Reading a minibinder interface on a bacterial azoreductase

The target was the FMN-dependent NADPH-azoreductase of Staphylococcus aureus: MKGLIIIGSAQVNSHTSALARYLTEHFKTHDIEAEIFDLAEKPLNQLDFSGTTPSIDEIKQNMKDLKEKAMAADFLILGTPNYHGSYSGILKNALDHLNMDYFKMKPVGLIGNSGGIVSSEPLSHLRVIVRSLLGIAVPTQIATHDSDFAKNEDGSYYLNDSEFQLRARLFVDQIVSFVNNSPYEHLK

The starting design was a helical minibinder of 93 residues: SESEAKIQELLAEVEVLGRANGMTDEDIAELKQALDQMIESYRKEGADDYDMMIMAIYLVNAHSQKAGLSEEAMAELIKILSKYAEATIKEYS

Predicted structure:
Amino acid sequence: MKGLIIIGSAQVNSHTSALARYLTEHFKTHDIEAEIFDLAEKPLNQLDFSGTTPSIDEIKQNMKDLKEKAMAADFLILGTPNYHGSYSGILKNALDHLNMDYFKMKPVGLIGNSGGIVSSEPLSHLRVIVRSLLGIAVPTQIATHDSDFAKNEDGSYYLNDSEFQLRARLFVDQIVSFVNNSPYEHLK
Amino acid sequence: SESEAKIQELLAEVEVLGRANGMTDEDIAELKQALDQMIESYRKEGADDYDMMIMAIYLVNAHSQKAGLSEEAMAELIKILSKYAEATIKEYS
């Protein structure tokens, strides 16, 4: 079983990416690889059906890699910062490059981080997108706040384990159950 | 609500199948309690009907596996769950 975590933060070393790293450790306790695709590190062109946007080989390769990894994944996780009470345009652009072939009947976990008041609204907005792509948004989700993280000496963030250990376990367990015991398998 | 009514329909079909295939009164009671607790929680929070239905299908599946239904009975259960899953996805897609 292999997962892909797509992170739509506008900055490298974001709180949302730190939440994703925290979850990869929990998946490892189930002997599951969950790979992070951080769109701040691997940017994509804006979607352009007119074909007028110049593109370089690195950017083209990022899109090819995203598509290959998303197709191969048994589950997906979408991670967004709270930008203006919703998901990021960066994440939405990545999703606009994909289609239902990558999502159909696939379990999708939702995670997010807020700098202001903690809100699940960005995740509720993502659920609409996931169901439109024929994905199965897992009910358990994780919403963090900037204050839930501490900073390493190198400037990277890490999540407060004591407050999130149970939530992470429930999140991971539910995704694993949806993959292993899918009541939706025949709809693929 | 409409989703609560559909959950009761799902439970009725699952109960018939489950009792015919060795689910005990205790197994059915545990499933009913889990669904009632989930519905109450979602009602308090003003829940999304789609998410409520997805969770109900998951709970039915998980409790039926815990009850130890045979491979044949689980295959029939998956047909029932799939009917409700497809209807839910079509309604909200």

The site on the target included a largely nonpolar loop from Leu134 to Gln141, together with Met105 and the helical arginines Arg127 and Arg131. It extended to the C-terminal region, including Ser177 to Leu187. All structures and changes in binding described here were computed, not measured. Each round altered the working design, meaning the best variant up to that point.

Round 1 changed methionine 55 to tyrosine, in the binder's third helix, and the modelled interface improved. The starting design could not be placed reliably on the target. Now Tyr55 lay against the target's Pro139 and Phe178 and hydrogen-bonded to the backbone of its Ala137. A rigid ring with a polar tip probably suited this mix of nonpolar side chains and exposed backbone. The variant became the working design.

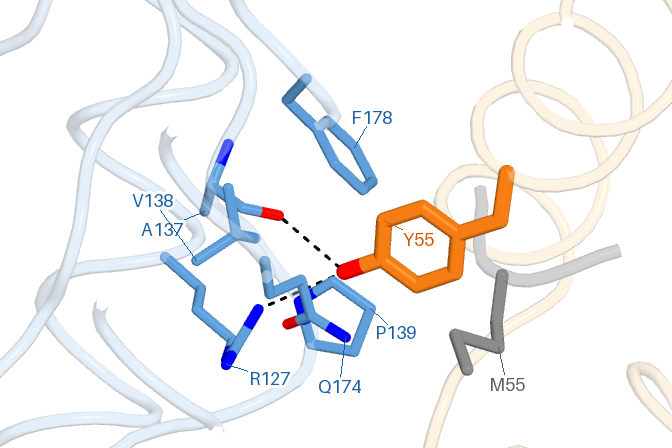
Methionine 55 to tyrosine, with the old side chain in gray, the new one in orange, and target residues including Ala137, Pro139 and Phe178 in blue. The close-ups each come from a single predicted structure, whose polar contacts are dashed; a bond that most other predictions lack is treated as absent in the text.

Round 2 paired tyrosine 50 to phenylalanine with alanine 62 to valine, both in helix 3. The pair was predicted to be harmless but offered no gain, and it was not kept. Position 50 still rested on the target's Arg131 and position 62 on its Asn181. The binder's Asp51 lost a salt bridge to that arginine, perhaps offset by new contacts elsewhere.

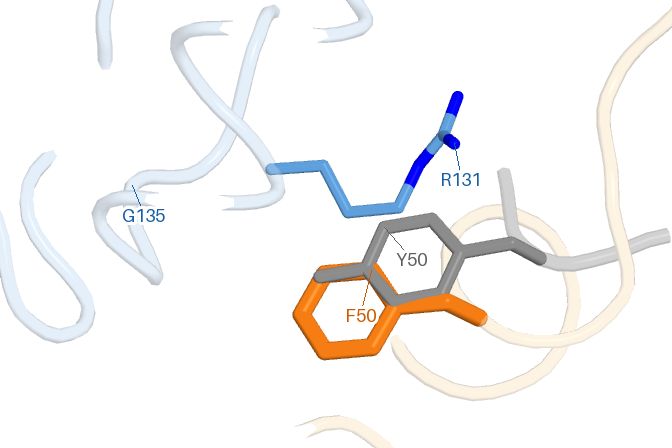
Tyrosine 50 to phenylalanine, beside the target's Arg131 and Gly135.

Round 3 combined serine 41 to alanine with tyrosine 50 to phenylalanine, and predicted binding stayed about level. Position 41, in helix 2, had no lasting target contact in either form. Both rings at position 50 met the target's Arg131, suggesting that the hydroxyl added little. The working design was unchanged.

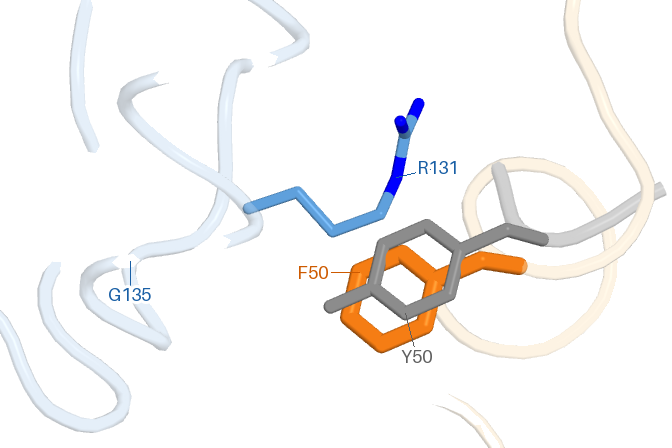
Tyrosine 50 to phenylalanine, with target residues Arg131 and Gly135.

In round 4, serine 82 to aspartate in helix 4 was expected to hurt. Serine had grazed the target's Pro183 and Tyr184, and aspartate only grazed its Tyr184 and His186. A carboxylate is costly to shield from water, and this one may have lacked a compensating partner. The binder's Leu81 and Ile89 also lost packing, and the substitution was dropped.

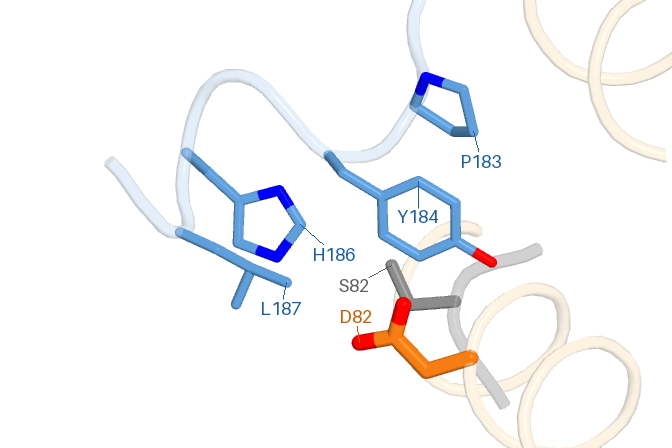
Serine 82 to aspartate, near the target's Pro183, Tyr184 and His186.

Round 5 changed tyrosine 50 to glutamate and glutamine 65 to serine, a pair favored by the calculation. Glutamate lay along the target's Arg131 as tyrosine had, without a salt bridge, and position 65 in helix 3 still only brushed its Asn181. These contacts did not explain the gain, although the binder's Ala47 and Tyr92 newly reached target residues Pro139 and Leu134, respectively. Both substitutions were carried forward.

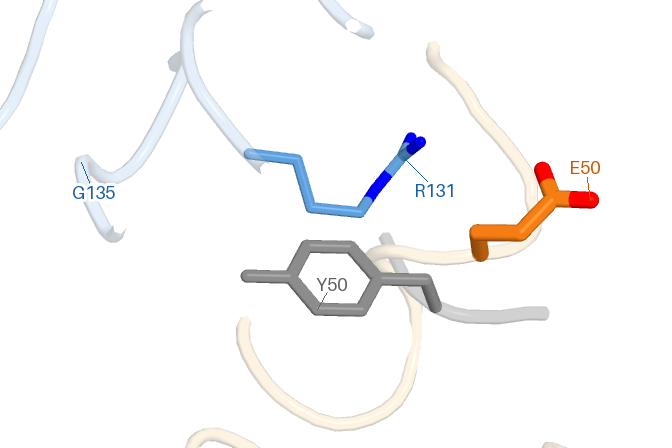
Tyrosine 50 to glutamate, shown with the target's Arg131 and Gly135.

With isoleucine 54 to methionine and serine 82 to aspartate in round 6, the modelled interface deteriorated. Met54, in helix 3, kept isoleucine's contact with the target's Ile136 and added its Met105, while Asp82 again found no firm partner. The binder shifted, losing packing at target residues Pro139, Ser182 and Pro183. Round 4 made aspartate a plausible cause, but neither substitution was retained.

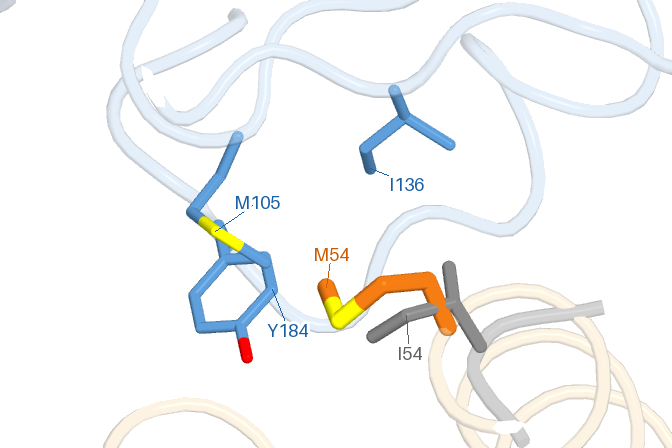
Isoleucine 54 to methionine, among the target's Met105, Ile136 and Tyr184.

Round 7 changed serine 41 to alanine, aspartate 51 to serine, isoleucine 54 to methionine and alanine 62 to valine. The set was predicted to diminish binding sharply and was discarded. Binder positions 51, 54 and 62 had engaged the target's Arg131, Ile136 and Asn181, respectively. The variant had no dependable placement, so there were no new contacts from which to read a cause.

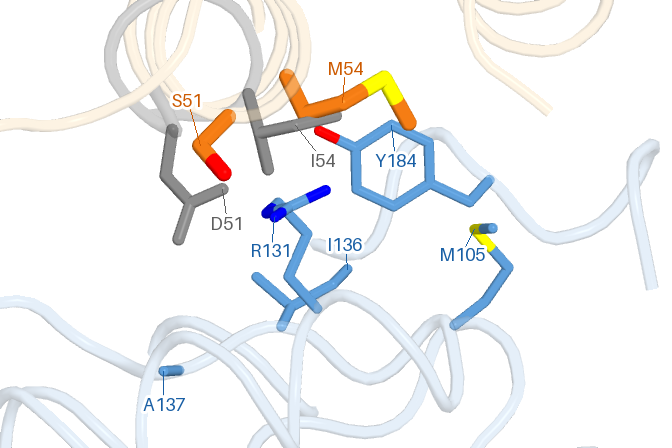
Isoleucine 54 to methionine and aspartate 51 to serine, with the target's Met105, Arg131 and Ile136.

Round 8 changed aspartate 51 to serine, isoleucine 54 to methionine, isoleucine 78 to glutamine and serine 93 to glutamine. Together they were predicted to boost binding, and all were kept. Position 51 gave up its salt bridge to the target's Arg131. Met54 reached beyond the target's Ile136 to its Met105 and Tyr184, also bonding to that tyrosine through its own backbone. Two previously idle positions joined in: Gln78 in helix 4 hydrogen-bonded to the backbone of the target's Pro183, and the terminal Gln93 met its Leu134.

The binder also moved. Its Tyr42 replaced Tyr55 as the hydrogen-bond partner of the target's Ala137, and its Glu45 bonded to target residues Ser124 and Gln141. Since the substitutions at 51 and 54 had also appeared in round 7, their effect seemed to depend on what accompanied them.

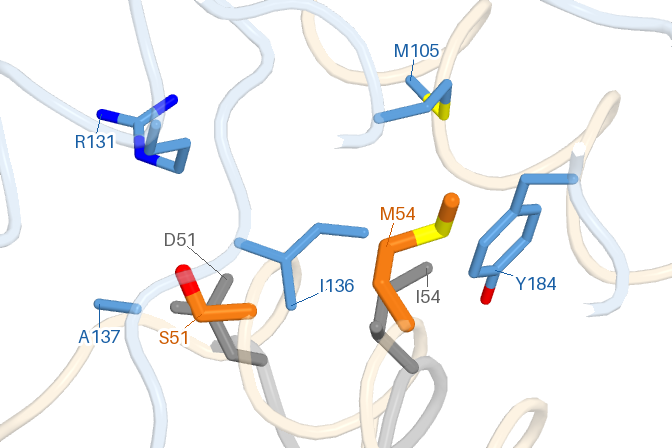
Isoleucine 54 to methionine and aspartate 51 to serine, near target residues Met105, Arg131, Ile136 and Tyr184.

In round 9, serine 51 to tyrosine with tyrosine 55 to leucine was strongly disfavored by the calculation and set aside. Ser51 had only skimmed the target's Ile136, whereas Tyr55 had covered its Val138, Pro139 and Phe178. No trustworthy bound arrangement remained. Losing the ring at 55 would fit round 1, but crowding at 51 was also possible.

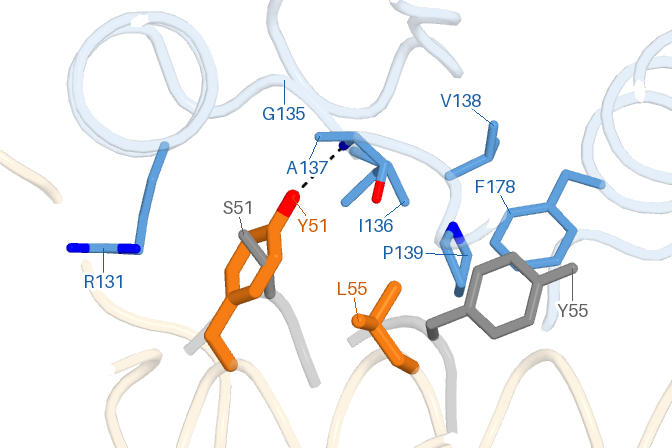
Tyrosine 55 to leucine and serine 51 to tyrosine, with the target's Ile136, Val138, Pro139 and Phe178.

Round 10 tried serine 41 to alanine and tyrosine 58 to phenylalanine, which were predicted to be neutral. Position 41 stayed at the fringe of the target's Pro139. Phe58, in helix 3, lost tyrosine's hydrogen bond to the target's Ser177 but still lay against its Ser177, Phe178 and Asn181. The ring therefore seemed more important than the hydroxyl. The working design stood.

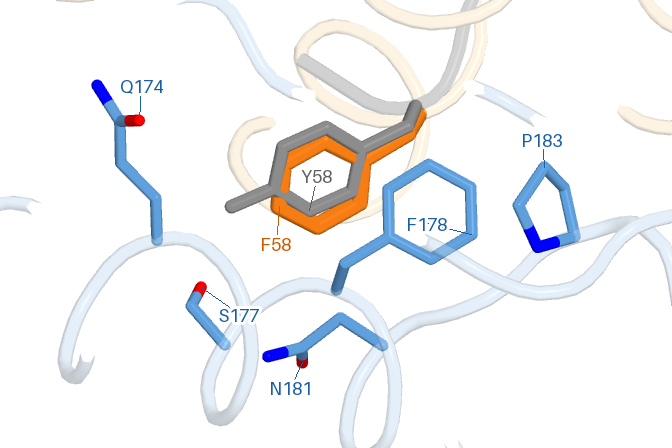
Tyrosine 58 to phenylalanine, beside the target's Ser177, Phe178 and Asn181.

Round 11 changed tyrosine 42 to phenylalanine, glutamate 50 to aspartate, tyrosine 58 to phenylalanine and asparagine 61 to serine. This was expected to hurt severely and was rejected. The binder could no longer be positioned with confidence. Its Tyr42 in helix 2 and Asn61 in helix 3 had hydrogen-bonded to the target backbone at Ala137 and Asn181. Phenylalanine lacks the necessary hydroxyl and serine may have been too short, while aspartate offered less length to lay along the target's Arg131. These possible costs could not be separated.

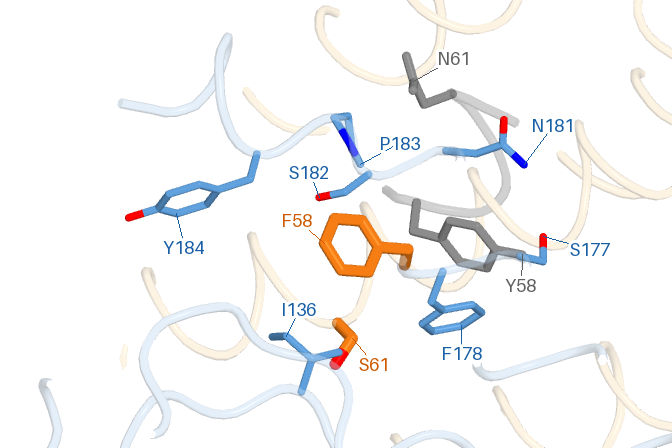
Tyrosine 58 to phenylalanine and asparagine 61 to serine, with the target's Ser177, Phe178, Asn181 and Pro183.

Round 12 brought methionine 38 to leucine, methionine 54 to isoleucine and alanine 62 to glutamine, and the modelled interface deteriorated greatly. No reliable complex emerged, and nothing was kept. Met38 in helix 2 had been marginal, but Met54 had spanned the target's Met105, Ile136 and Tyr184, and Ala62 had sat against its Asn181. Isoleucine had served in earlier designs, so perhaps the shifted binder needed methionine's reach, or glutamine was too large at 62.

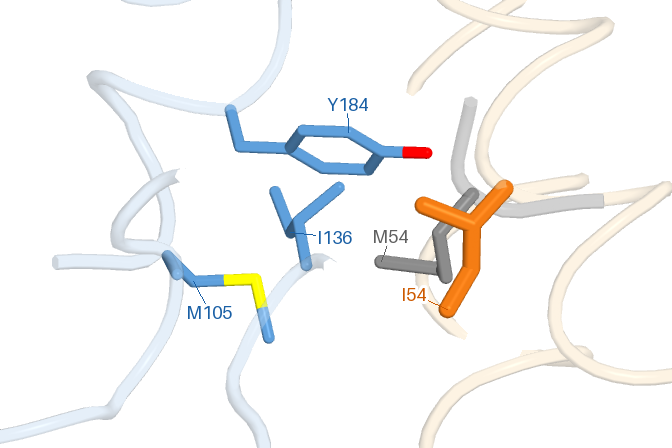
Methionine 54 to isoleucine, with target residues Met105, Ile136 and Tyr184.

In round 13, serine 3 to isoleucine, glutamate 45 to glutamine and isoleucine 57 to proline were predicted to be very harmful. Position 3, in helix 1, stayed off the interface. Glu45, in helix 2, had bonded to the target's Ser124 and Gln141, whereas glutamine merely brushed its Pro139. Pro57 kept contact with the target's Tyr184, but proline lacks the amide hydrogen a helix uses and may have distorted helix 3. The binder's Tyr42 also lost its hold. The variant was dropped.

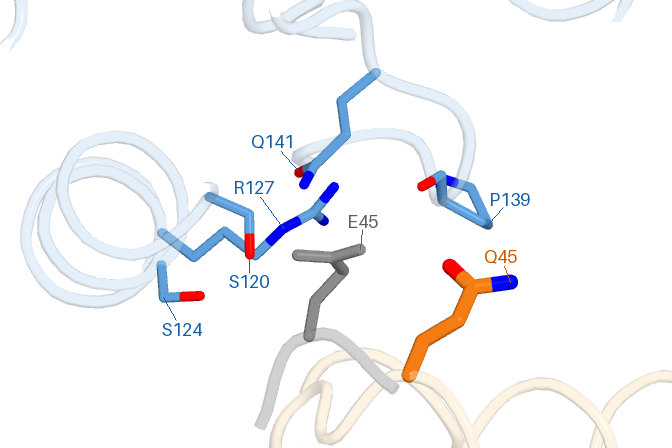
Glutamate 45 to glutamine, near the target's Ser124, Pro139 and Gln141.

Round 14 changed isoleucine 57 to leucine and serine 65 to lysine, and the pair was expected to help. Leucine, generally a good helix former, preserved the packing against the target's Tyr184. Serine had made no sustained contact, but the longer lysine hydrogen-bonded to the target's Asn181 and the backbone of its Asn180. Either substitution could have contributed, and both entered the working design.

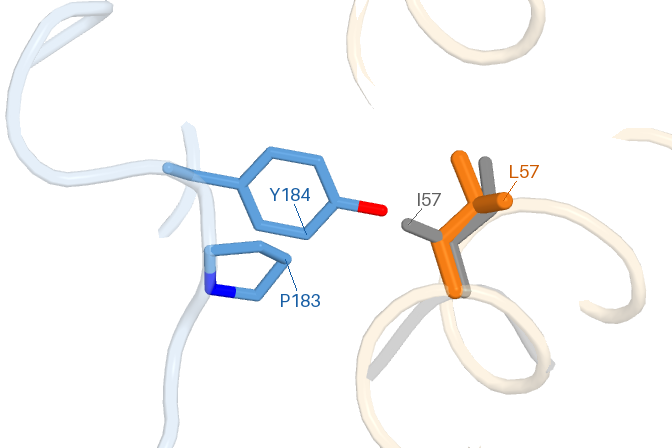
Isoleucine 57 to leucine, beside the target's Pro183 and Tyr184.

Round 15 combined serine 51 to aspartate, leucine 57 to methionine and tyrosine 58 to phenylalanine. The calculation disfavored the set, and it was not adopted. Asp51 regained its salt bridge to the target's Arg131 and Phe58 touched more surface, but position 57 let go of the target's Tyr184. Hydrogen bonds from binder positions 42, 45 and 58 disappeared, and the losses apparently outweighed the gains.

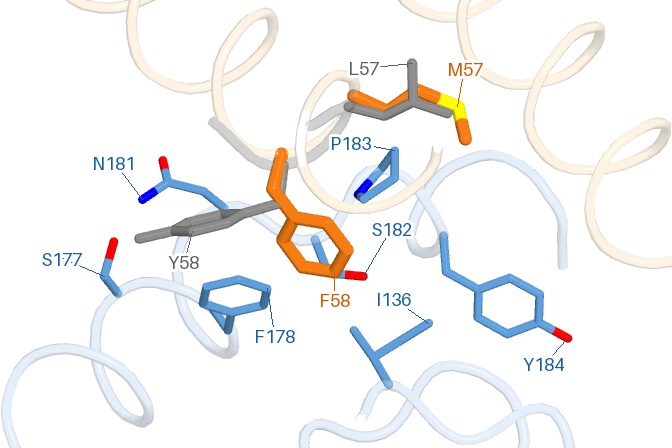
Tyrosine 58 to phenylalanine and leucine 57 to methionine, with the target's Ser177, Phe178, Pro183 and Tyr184.

In round 16, glutamine 78 to phenylalanine and isoleucine 89 to tyrosine, both in helix 4, were predicted to diminish binding greatly. Phe78 lay against the target's His186 but could not replace glutamine's hydrogen bond to its Pro183. Tyr89 kept contact with the target's Met105 and added its Leu134, while the binder's Lys65 lost its bond to the target backbone. Aromatic bulk seemed a poor exchange for these polar contacts, and both substitutions were left behind.

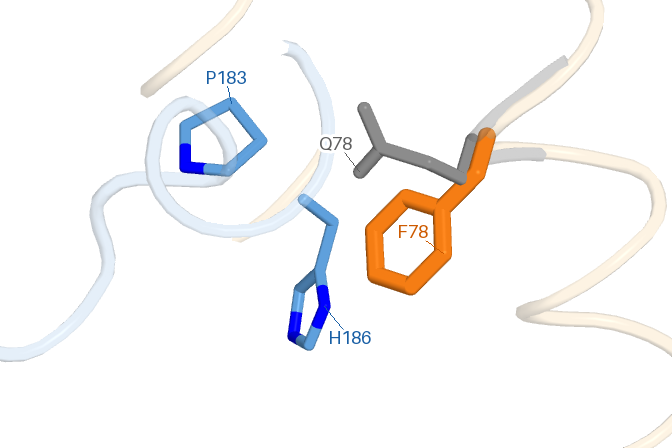
Glutamine 78 to phenylalanine, near the target's Pro183 and His186.

Round 17 changed serine 3 to glutamate, glutamate 9 to glutamine, leucine 57 to alanine and tyrosine 58 to histidine, with little effect on predicted binding. Neither helix 1 position engaged the target. Ala57 retained only a glancing contact with the target's Tyr184, while His58 preserved tyrosine's contacts and added hydrogen bonds to the target backbone at Ser177 and Phe178. Gain and loss may have cancelled, and the working design remained in place.

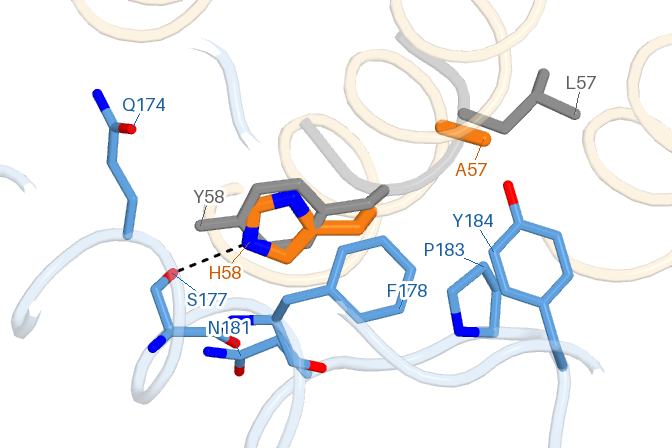
Tyrosine 58 to histidine and leucine 57 to alanine, with the target's Ser177, Phe178, Asn181 and Tyr184.

Round 18 changed glutamate 50 to phenylalanine, alanine 62 to valine and serine 82 to aspartate. The combination was predicted to be very helpful and was kept. Glu50 had by now formed a salt bridge with the target's Arg131. Phenylalanine gave this up but covered both that arginine and the target's Leu134, while position 62 stayed against its Asn181. Unlike serine, Asp82 hydrogen-bonded to the target's His186, a bond missing in rounds 4 and 6. All three residues had appeared before in variants that brought no gain, so the intervening changes may have given them a more suitable setting. None could be credited alone.

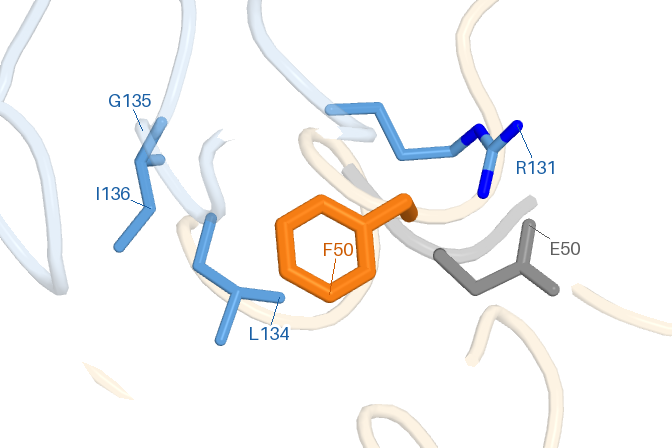
Glutamate 50 to phenylalanine, beside the target's Arg131, Leu134 and Ile136.

This variant ranked best overall, far above the start, with a confidently predicted interface: SESEAKIQELLAEVEVLGRANGMTDEDIAELKQALDQMIESYRKEGADDFSMMMYALYLVNVHSKKAGLSEEAMAELQKILDKYAEATIKEYQ

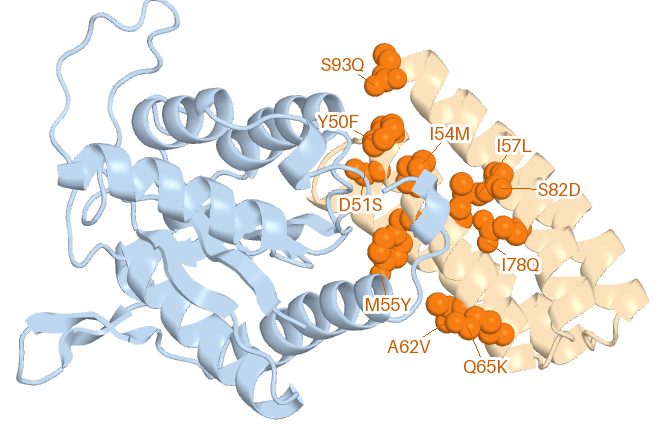
The whole final complex, with the target in pale blue, the binder in pale orange, and side chains that differ from the start as orange spheres.

Taken together, the predictions favored a binder whose third helix supplied most of the packing. The clearest preference was for tyrosine at 55, against the target's Pro139 and Phe178. Position 58 accepted several rings beside the target's Ser177 and Phe178. Evidence from combined substitutions supported a flexible methionine at 54 among the target's Met105, Ile136 and Tyr184, phenylalanine at 50 over its Arg131 and Leu134, leucine at 57, and compact residues at 51 and 62.

Around this core, the predictions favored polar side chains able to reach the target's backbone: the binder's Tyr42 and Ser51 at the target's Ala137, Glu45 at its Gln141, Asn61 at its Asn181, and Gln78 at its Pro183. Acidic residues in the final model had suitable partners, with the binder's Glu45, Asp48 and Asp82 meeting the target's Arg167, Arg127 and His186, respectively. The calculation disfavored aspartate at 82 when it lacked a partner, along with combinations that put proline in helix 3, placed bulky residues at 51 or 62, or stripped the polar tips from Tyr42 or Gln78.